# Designing a nanobody against the ParE protein

The site on ParE, a plasmid stabilization system protein from Sphingobacteriaceae, poses a mixed chemical problem. Its strands present aromatic and aliphatic side chains, with charged and polar groups around them. A binder has to cover the oily surface while leaving those groups with partners or access to water.

Target sequence: MSLSIFYTPTAKETLTAVYSFIEGKFGRHSADKFLLKAERTIAVVGKQPFLFRASAIDTQIRIALVTKQCSLFYLVRDSSVHLLFFWDNRQEPI

Starting nanobody (VHH) sequence: QLQLVETGGGLVKPGGSLRLSCVVSGFKISDSGMAWVRQAPGKELEWVSTISGSGSRTYYEDSVRGRFTISTDNAKNTLYLQMSSLKPEDTAVYYCARLARDKDTGQLYFDPWGQGTQVTVSS

This is the structural model for those sequences.
């Protein structure tokens, strides 16, 4: 049983920004592979919302690894997961 | 040894402005991402905003976009949240946090956190 997935506007914007960055730097094939991995990660988060590490204070704000360089921030609610934003270190390291 | 200290909270009327500060010691804010997170009375934590170490990437929760501005001053090692057009719904304790990365796994996490500063928006 999977929780419902909701994209915030920022999550949509940052997903697009990361895709466009990868496409411009590494080509369309690499960008499409990234998108597939992102979709798979979101599906995993919907099925196992607590799989990825919690923050030190709050168990509901979590950060999933999409790729070695790209993370997805998300928020777990009772019946849903809210995607907050994607962050790719190749654009800018943390 | 790592410390984050928030200041600048207080009472303000709807439509007003406040600037929160988060003074950092033990690390350079230019070396990591920083975030603001808030908690309203009786509610769960809510992510507010994130800024990259260079300051070139900023992200906002939808309800604060256009009203709040996250920024840093590297010389003062200080994170700011400029809040304007404040609403009663913005009433919360506001925390700053460092966005850290595990070098071995790549996993991101928030550590450390500040103690929080109270913002109250009421007529």
């Amino acid at each position: 049983m999977s929780l419902s997935i909701f994209y915030t506007p920022t999550a949509k914007e940052t997903l697009t920004a990361v895709y466009s960055f990868i496409e411009g730097k590494f080509g369309r094939h690499s960008a499409d592979k990234f998108l597939l991995k992102a979709e798979r990660t979101i599906a995993v988060v919907g099925k196992q919302p607590f799989l990825f590490r919690a923050s030190a204070i709050d168990t509901q704000i979590r950060i999933a690894l999409v790729t070695k360089q790209c993370s997805l921030f998300y928020l777990v609610r009772d019946s849903s997961v809210h995607l907050l934003f994607f962050w790719d270190n190749r654009q800018e390291p943390i | 040894q790592l410390q984050l200290v928030e200041t600048g909270g207080g009472l303000v009327k709807p439509g007003g402005s406040l600037r929160l500060s988060c003074v950092v010691s033990g690390f350079k804010i230019s070396d990591s991402g920083m975030a603001w997170v808030r908690q309203a009375p009786g509610k769960e934590l809510e992510w507010v905003s994130t800024i990259s170490g260079s300051g070139s990437r900023t992200y906002y929760e939808d309800s604060v976009r256009g009203r709040f501005t996250i920024s840093t001053d590297n010389a003062k090692n200080t994170l700011y949240l400029q809040m304007s057009s404040l609403k009663p719904e913005d009433t919360a304790v506001y925390y700053c946090a460092r966005l850290a990365r595990d070098k071995d796994t790549g996993q991101l996490y928030f550590d450390p956190w500040g103690q929080g500063t109270q913002v109250t928006v009421s007529s």

All structures and binding effects here are predicted, and none has been measured. Numbering is sequential along each chain and follows no antibody scheme. Target residues are marked as such; all others belong to the binder.

## Trial 1: G53A

Is G53A better, worse or the same for binding, compared with the starting design?

Prediction: About the same. G53 in CDR2 has no stable contact, and alanine only grazes target E92 and I94. The added methyl probably buries too little surface to matter, and the edit is not kept.

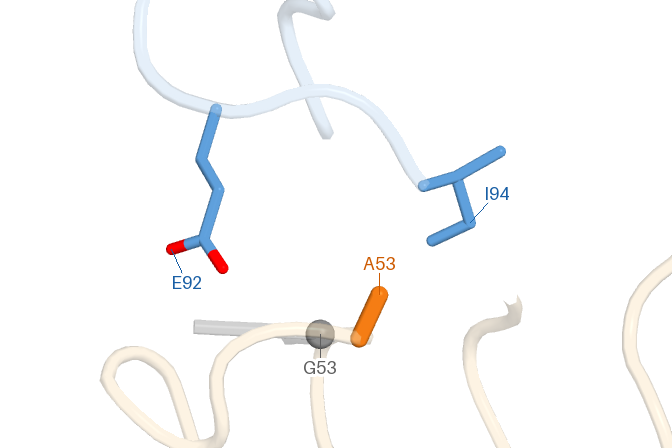
G53A beside target E92 and I94, with the old side chain gray, the new one orange and target residues blue. In every panel, a dashed line is a polar contact in that particular model; a bond that most other predictions lack is treated as absent in the text.

## Trial 2: R101T

Were the binder to carry R101T, how would it fare against the target?

Prediction: Likely on par with the starting design. R101 in CDR3 hydrogen-bonds to the backbone of target K68, whereas the shorter threonine makes no lasting contact. The salt bridge from binder E44 to target R77 also goes. Neither link seems essential here, and the starting design stays.

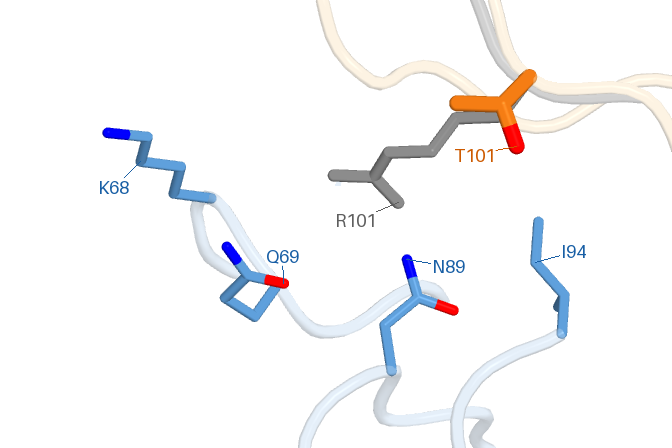
R101T with target K68, Q69, N89 and I94.

## Trial 3: D31T

Is D31T a gain or a loss for binding?

Prediction: Seemingly neither. Aspartate and threonine at this CDR1 position both just brush target I94, which suggests that the charge lies too far out to count. The edit is set aside.

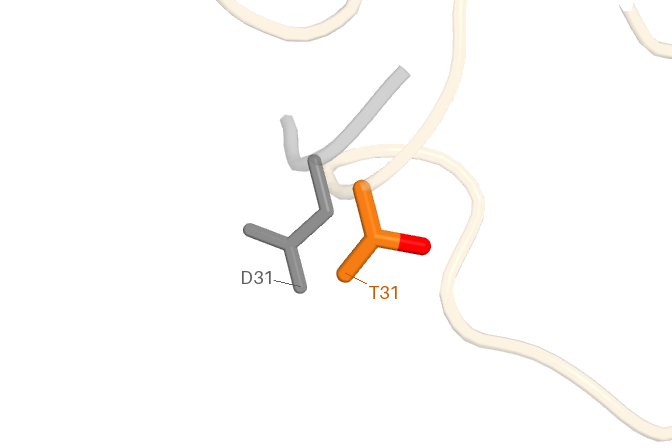
D31T, with no target residue close enough to be drawn.

## Trial 4: G53Y

Does binding get worse or better with G53Y?

Prediction: Most likely neither. Tyrosine rests against target E92 and P93, where glycine has no steady partner. Meanwhile, binder R101 switches its hydrogen bond from target K68 to target N89, and binder L108 leaves target S71. Gains and losses may cancel, and glycine stays.

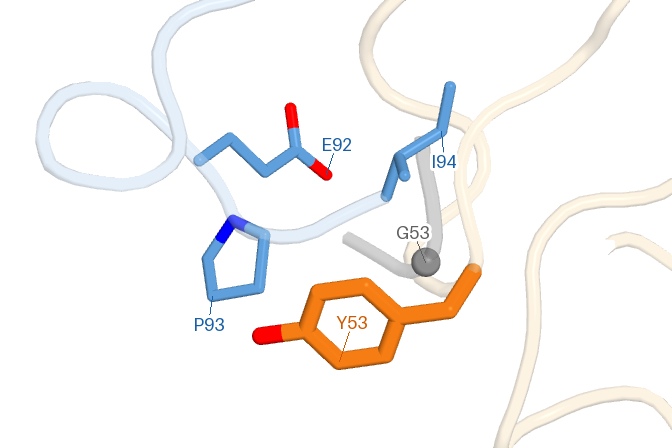
G53Y with target E92, P93 and I94.

## Trial 5: R101I

Does R101I improve or worsen binding?

Prediction: Neither; it looks neutral. Like threonine, isoleucine gives up the hydrogen bond to the backbone of target K68 and finds no replacement. A polar and an oily substitute fare alike, so this position appears tolerant. The starting design remains the best design so far.

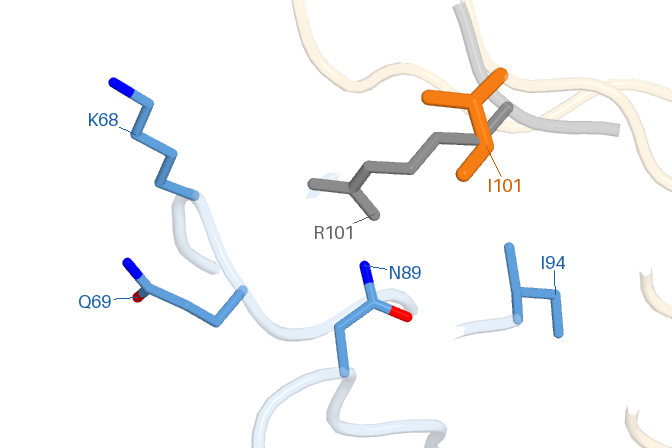
R101I with target K68, Q69, N89 and I94.

## Trial 6: T58A

Is T58A better, worse or the same, compared with the best design so far?

Prediction: Far better. Neither threonine nor alanine at this CDR2 position holds a target contact, so direct contacts do not explain the gain. Elsewhere, the backbone of binder L45 gains a hydrogen bond to target R77, and binder D102 forms a salt bridge with target R53, while some contacts lapse, including binder T50 against target W87.

Position 58 lies between R57 and Y59, which both touch the target, so a smaller, unbranched side chain may let this stretch settle differently. T58A is carried forward.

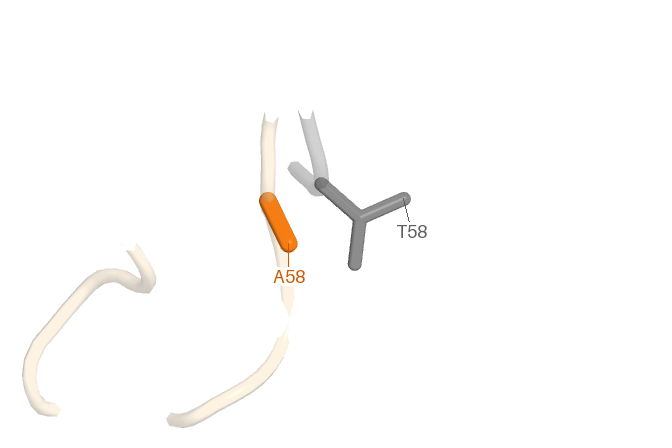
T58A, with no target residue near enough to show.

## Trial 7: Y109W+F110R

Were the binder to carry Y109W+F110R, how would it fare?

Prediction: Likely far worse than the T58A design. In CDR3, F110 nestles against target I61, I63 and F73, and its backbone hydrogen-bonds to target S55. Arginine keeps none of this. Position 109 also moves from target R53 to target S55 on becoming tryptophan. A charged side chain is a poor match for an oily patch, but the two edits cannot be separated here. Both are dropped.

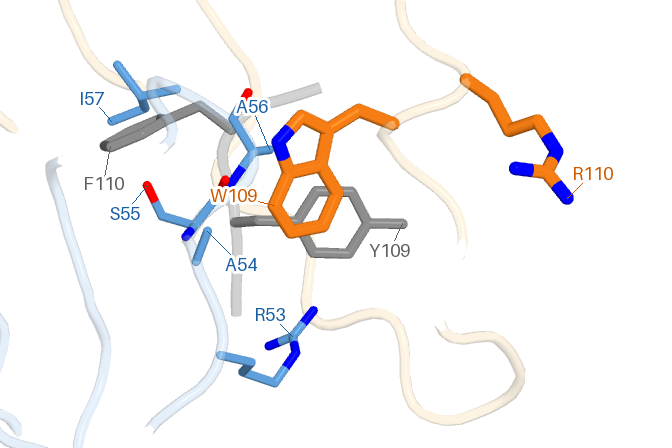
Y109W+F110R, with the old binder laid onto the new pose, beside target R53, A54, S55, A56 and I57.

## Trial 8: G53A

With T58A in place, is G53A a gain or a loss?

Prediction: Seemingly a loss. G53 now shares a backbone hydrogen bond with target I94. Alanine retains it, so the contacts leave the result unexplained. Perhaps this arrangement favors glycine's flexibility, which stays. An edit that is neutral in one design can be costly in another.

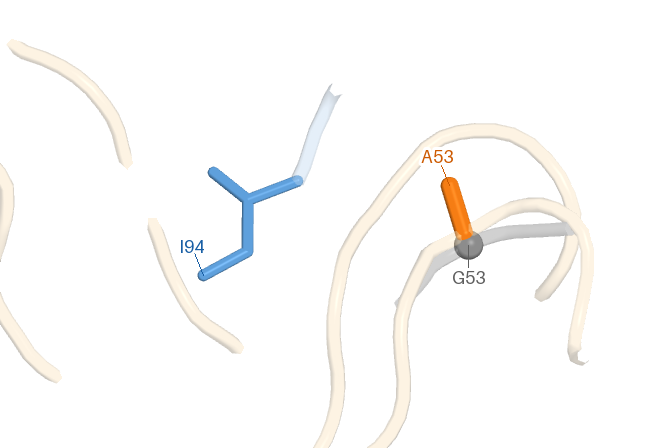
G53A with target I94.

## Trial 9: Y59N

Does binding get worse or better with Y59N?

Prediction: Worse, most likely. Y59 in CDR2 spans target T10 and T14 on a helix and target F85 and W87 on a strand. Asparagine reaches only target T10 and F85. New hydrogen bonds, from binder R57 to target Q91 and binder D62 to target T10, apparently cannot replace the ring's broad packing. Tyrosine stays.

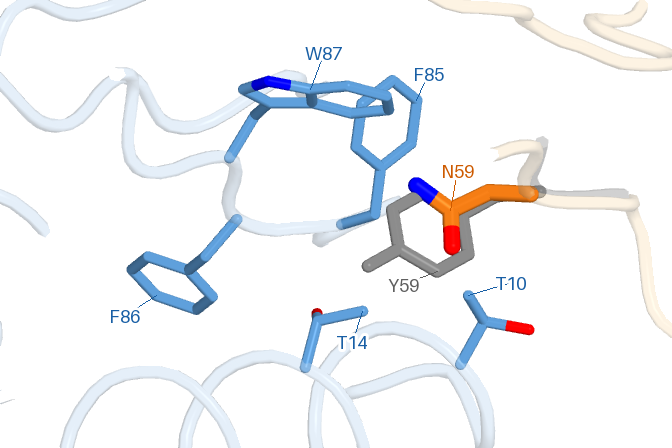
Y59N with target T10, T14, F85, F86 and W87.

## Trial 10: T50W

Does T50W improve or worsen binding?

Prediction: It worsens it greatly. T50 in CDR2 sits against target F85. Tryptophan also reaches target W87 and I94, but the backbone hydrogen bond from binder L45 to target R77 disappears. The bulky ring may wedge the surfaces out of register, so touching more residues need not mean a better fit. The edit is discarded.

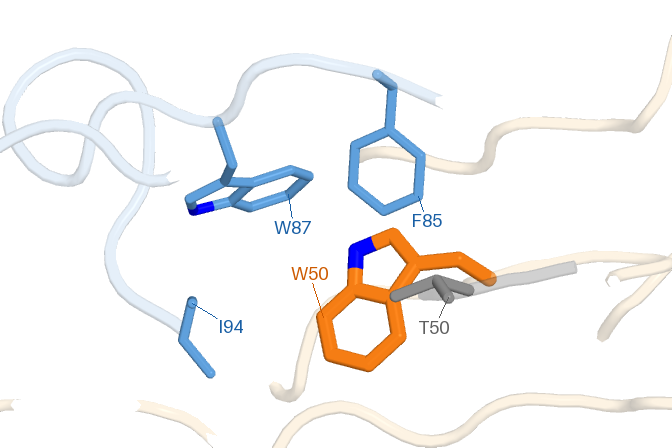
T50W with target F85, W87 and I94.

## Trial 11: Y109Q

Is Y109Q better, worse or the same, compared with the best design so far?

Prediction: Far worse. Y109 lies against target R53, a plausible pairing of an aromatic ring with a flat, positive group. Glutamine instead meets target S55 and A56, hydrogen-bonding to the latter's backbone. In the framework, V37 shifts from target I61 to target I57, and binder E44 and L45 lose contacts with target R77. The ring may help seat the whole binder, and it is retained.

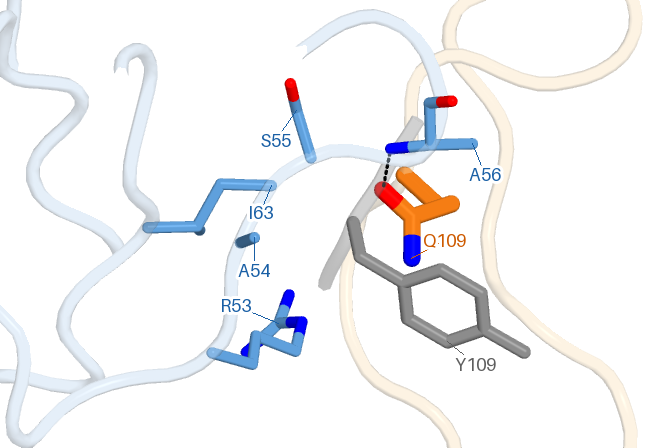
Y109Q with target R53, A54, S55, A56 and I63.

## Trial 12: S52H+S56Y

How would a binder carrying S52H+S56Y fare?

Prediction: Likely worse than the best design so far. Both CDR2 serines hydrogen-bond to target E92, and S52 also touches target W87 and I94. Histidine keeps only target W87, while tyrosine leans on target Q91. Binder E44 loses its salt bridge to target R77 too. Small hydroxyls suit a carboxylate, so their removal is a plausible cost, though neither edit can be blamed alone. The pair is not kept.

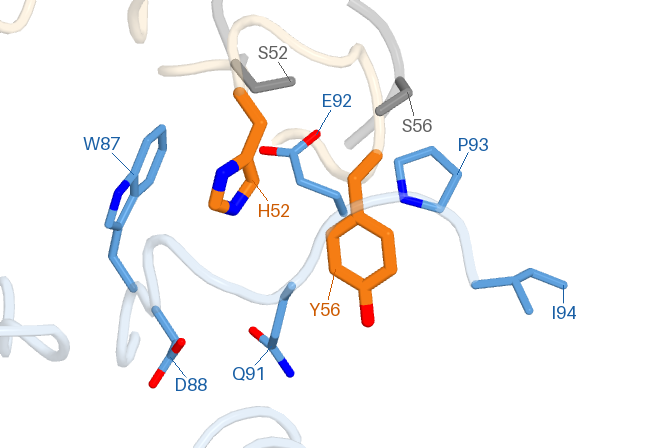
S52H+S56Y with target W87, D88, Q91, E92, P93 and I94.

## Trial 13: L99M

Is L99M a gain or a loss for binding?

Prediction: Seemingly a large loss. L99 in CDR3 contacts target F73 and I94; methionine trades the latter for target W87. CDR2 gains backbone hydrogen bonds to target E92, but polar links to target R77, T10 and R53 break. Both side chains are hydrophobic, so leucine's branched shape is probably what matters. Leucine stays.

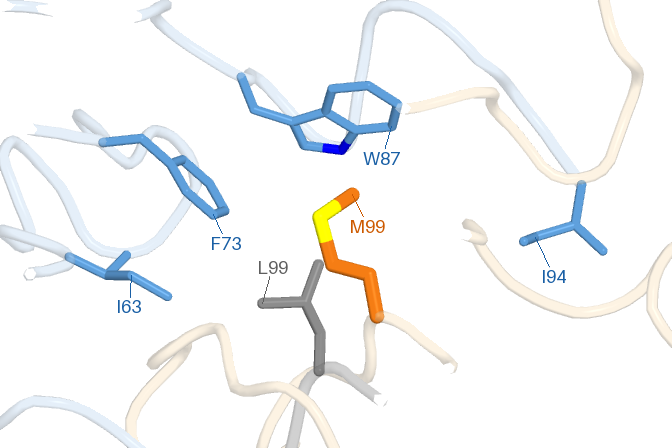
L99M with target I63, F73, W87 and I94.

## Trial 14: Y59S

Does binding get worse or better with Y59S?

Prediction: Far worse, most likely. Tyrosine covers target T10, T14, F85 and W87, but the serine variant cannot be placed reliably, so its contacts are unknown. Together with Y59N, this suggests that the penalty grows as the side chain shrinks. The edit is dropped.

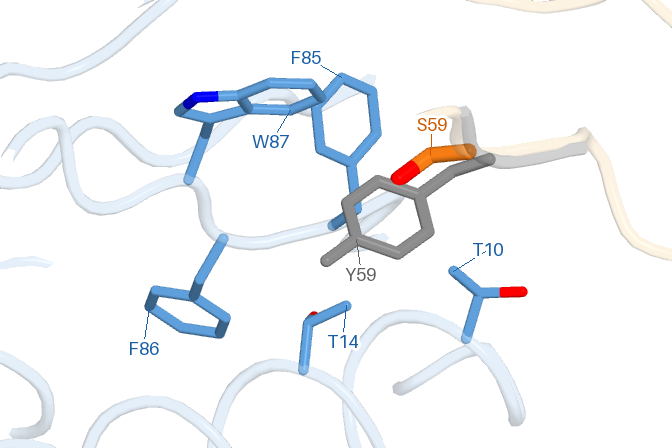
Y59S with target T10, T14, F85, F86 and W87.

## Trial 15: A100V

Does A100V improve or worsen binding?

Prediction: Neither; it looks neutral. This CDR3 position makes no persistent contact as alanine or valine. Neighboring R101 regains its hydrogen bond to target K68, while binder D102 loses its salt bridge to target R53. Such indirect changes may balance out, and alanine stays.

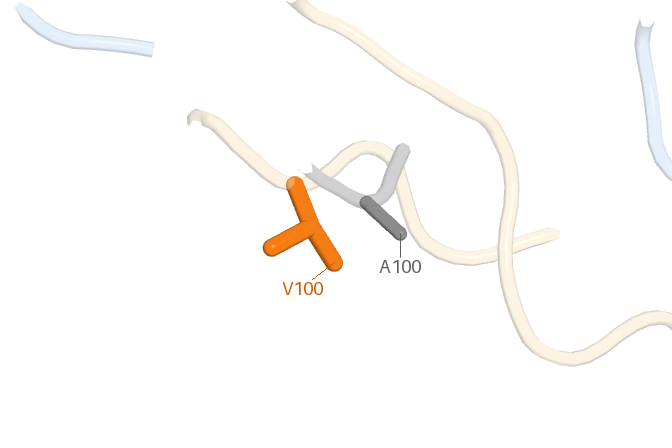
A100V, with no target residue within drawing range.

## Trial 16: Y109D

Is Y109D better, worse or the same, compared with the best design so far?

Prediction: Worse. Aspartate gives up tyrosine's packing against target R53, touches target I63, and hydrogen-bonds to target S55 and the backbone of target A56. As with glutamine, framework contacts to target I61 and R77 are lost. New polar bonds again seem a poor substitute for the ring, though the contacts do not show why aspartate costs less. Tyrosine stays.

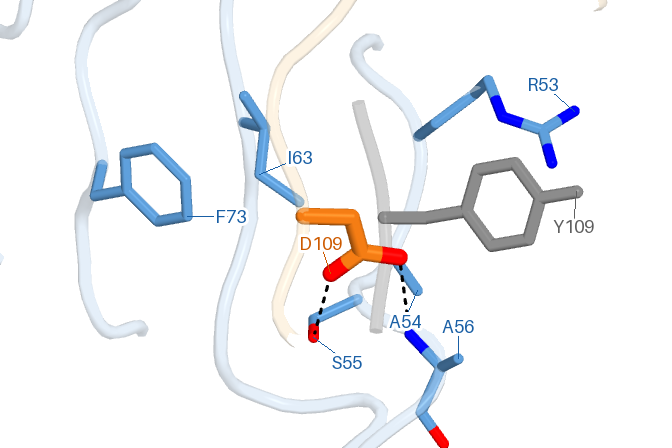
Y109D with target R53, A54, S55, A56, I63 and F73.

## Trial 17: S56H+L108I

Were the binder to carry S56H+L108I, how would it fare?

Prediction: Likely better than the best design so far. In CDR2, histidine loses serine's hydrogen bond and only skims target E92. In CDR3, isoleucine keeps leucine's hydrophobic partners, target I63, F73 and I94. Binder R101 now hydrogen-bonds to the backbone of target K68 and lies against target N89 and I94, while some contacts with target R53 and R77 fade.

A subtle reseating of CDR3 is possible, but the edited residues' own contacts do not explain the gain, and neither edit is tested alone. Both are carried forward.

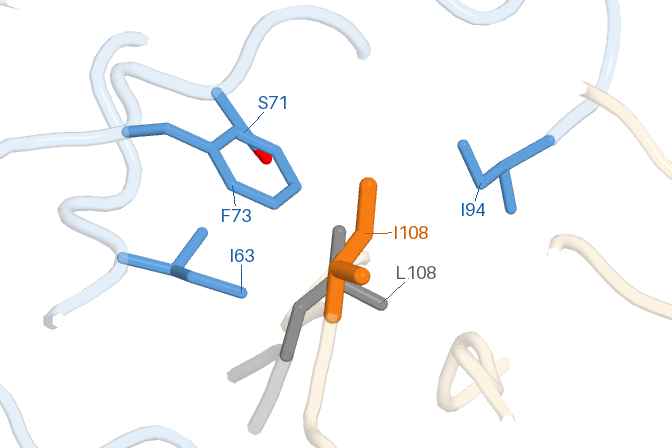
L108I with target I63, S71, F73 and I94.

## The final design: S56H+T58A+L108I

The best design overall carries S56H+T58A+L108I. It is predicted to bind far better than the starting design, and its interface is modelled with confidence.

Final sequence: QLQLVETGGGLVKPGGSLRLSCVVSGFKISDSGMAWVRQAPGKELEWVSTISGSGHRAYYEDSVRGRFTISTDNAKNTLYLQMSSLKPEDTAVYYCARLARDKDTGQIYFDPWGQGTQVTVSS

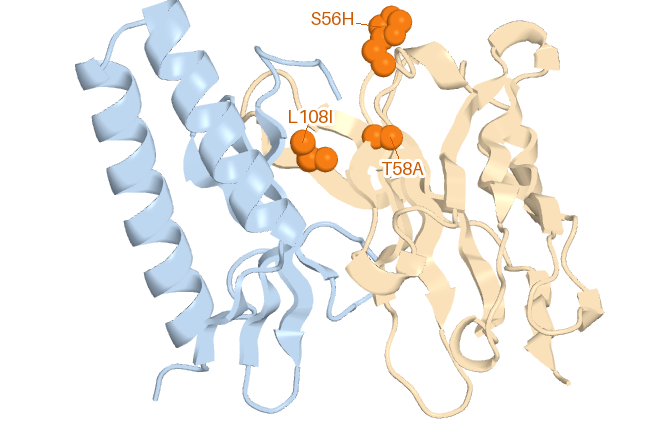
The whole final complex, with the target pale blue, the binder pale orange and the side chains that differ from the start as orange spheres.

## What this target wants from a binder

The predictions favor closely fitted hydrophobic cover for the target's strands. Binder W47, a compact T50 and an aromatic Y59 gather around target F85, with Y59 extending to the helix. Branched aliphatic side chains at binder positions 99 and 108 meet target F73 and I94, and the ring of binder F110 covers target I61 and I63. Tyrosine is preferred at 109 over every replacement tried, although its partner in the final model is target A54 rather than target R53.

At the polar edge, the favored design has binder S52 and S54 hydrogen-bonding to target E92, and binder G53 pairing with the backbone of target I94. Binder E44 and R65 form salt bridges with target R77 and E13, respectively. Alanine at binder position 58 gives the largest predicted gain without a direct contact, and H56 with I108 is favored as a pair.

The predictions are largely indifferent to the edits tried at binder positions 31, 100 and 101. They weigh against shrinking Y59, putting tryptophan at 50, swapping L99 for methionine, replacing Y109 with a smaller polar residue, or adding a methyl at 53 once A58 is present. They also disfavor the pairs Y109W+F110R and S52H+S56Y. Throughout, they favor preserving the fit of the existing packing over simply adding contacts.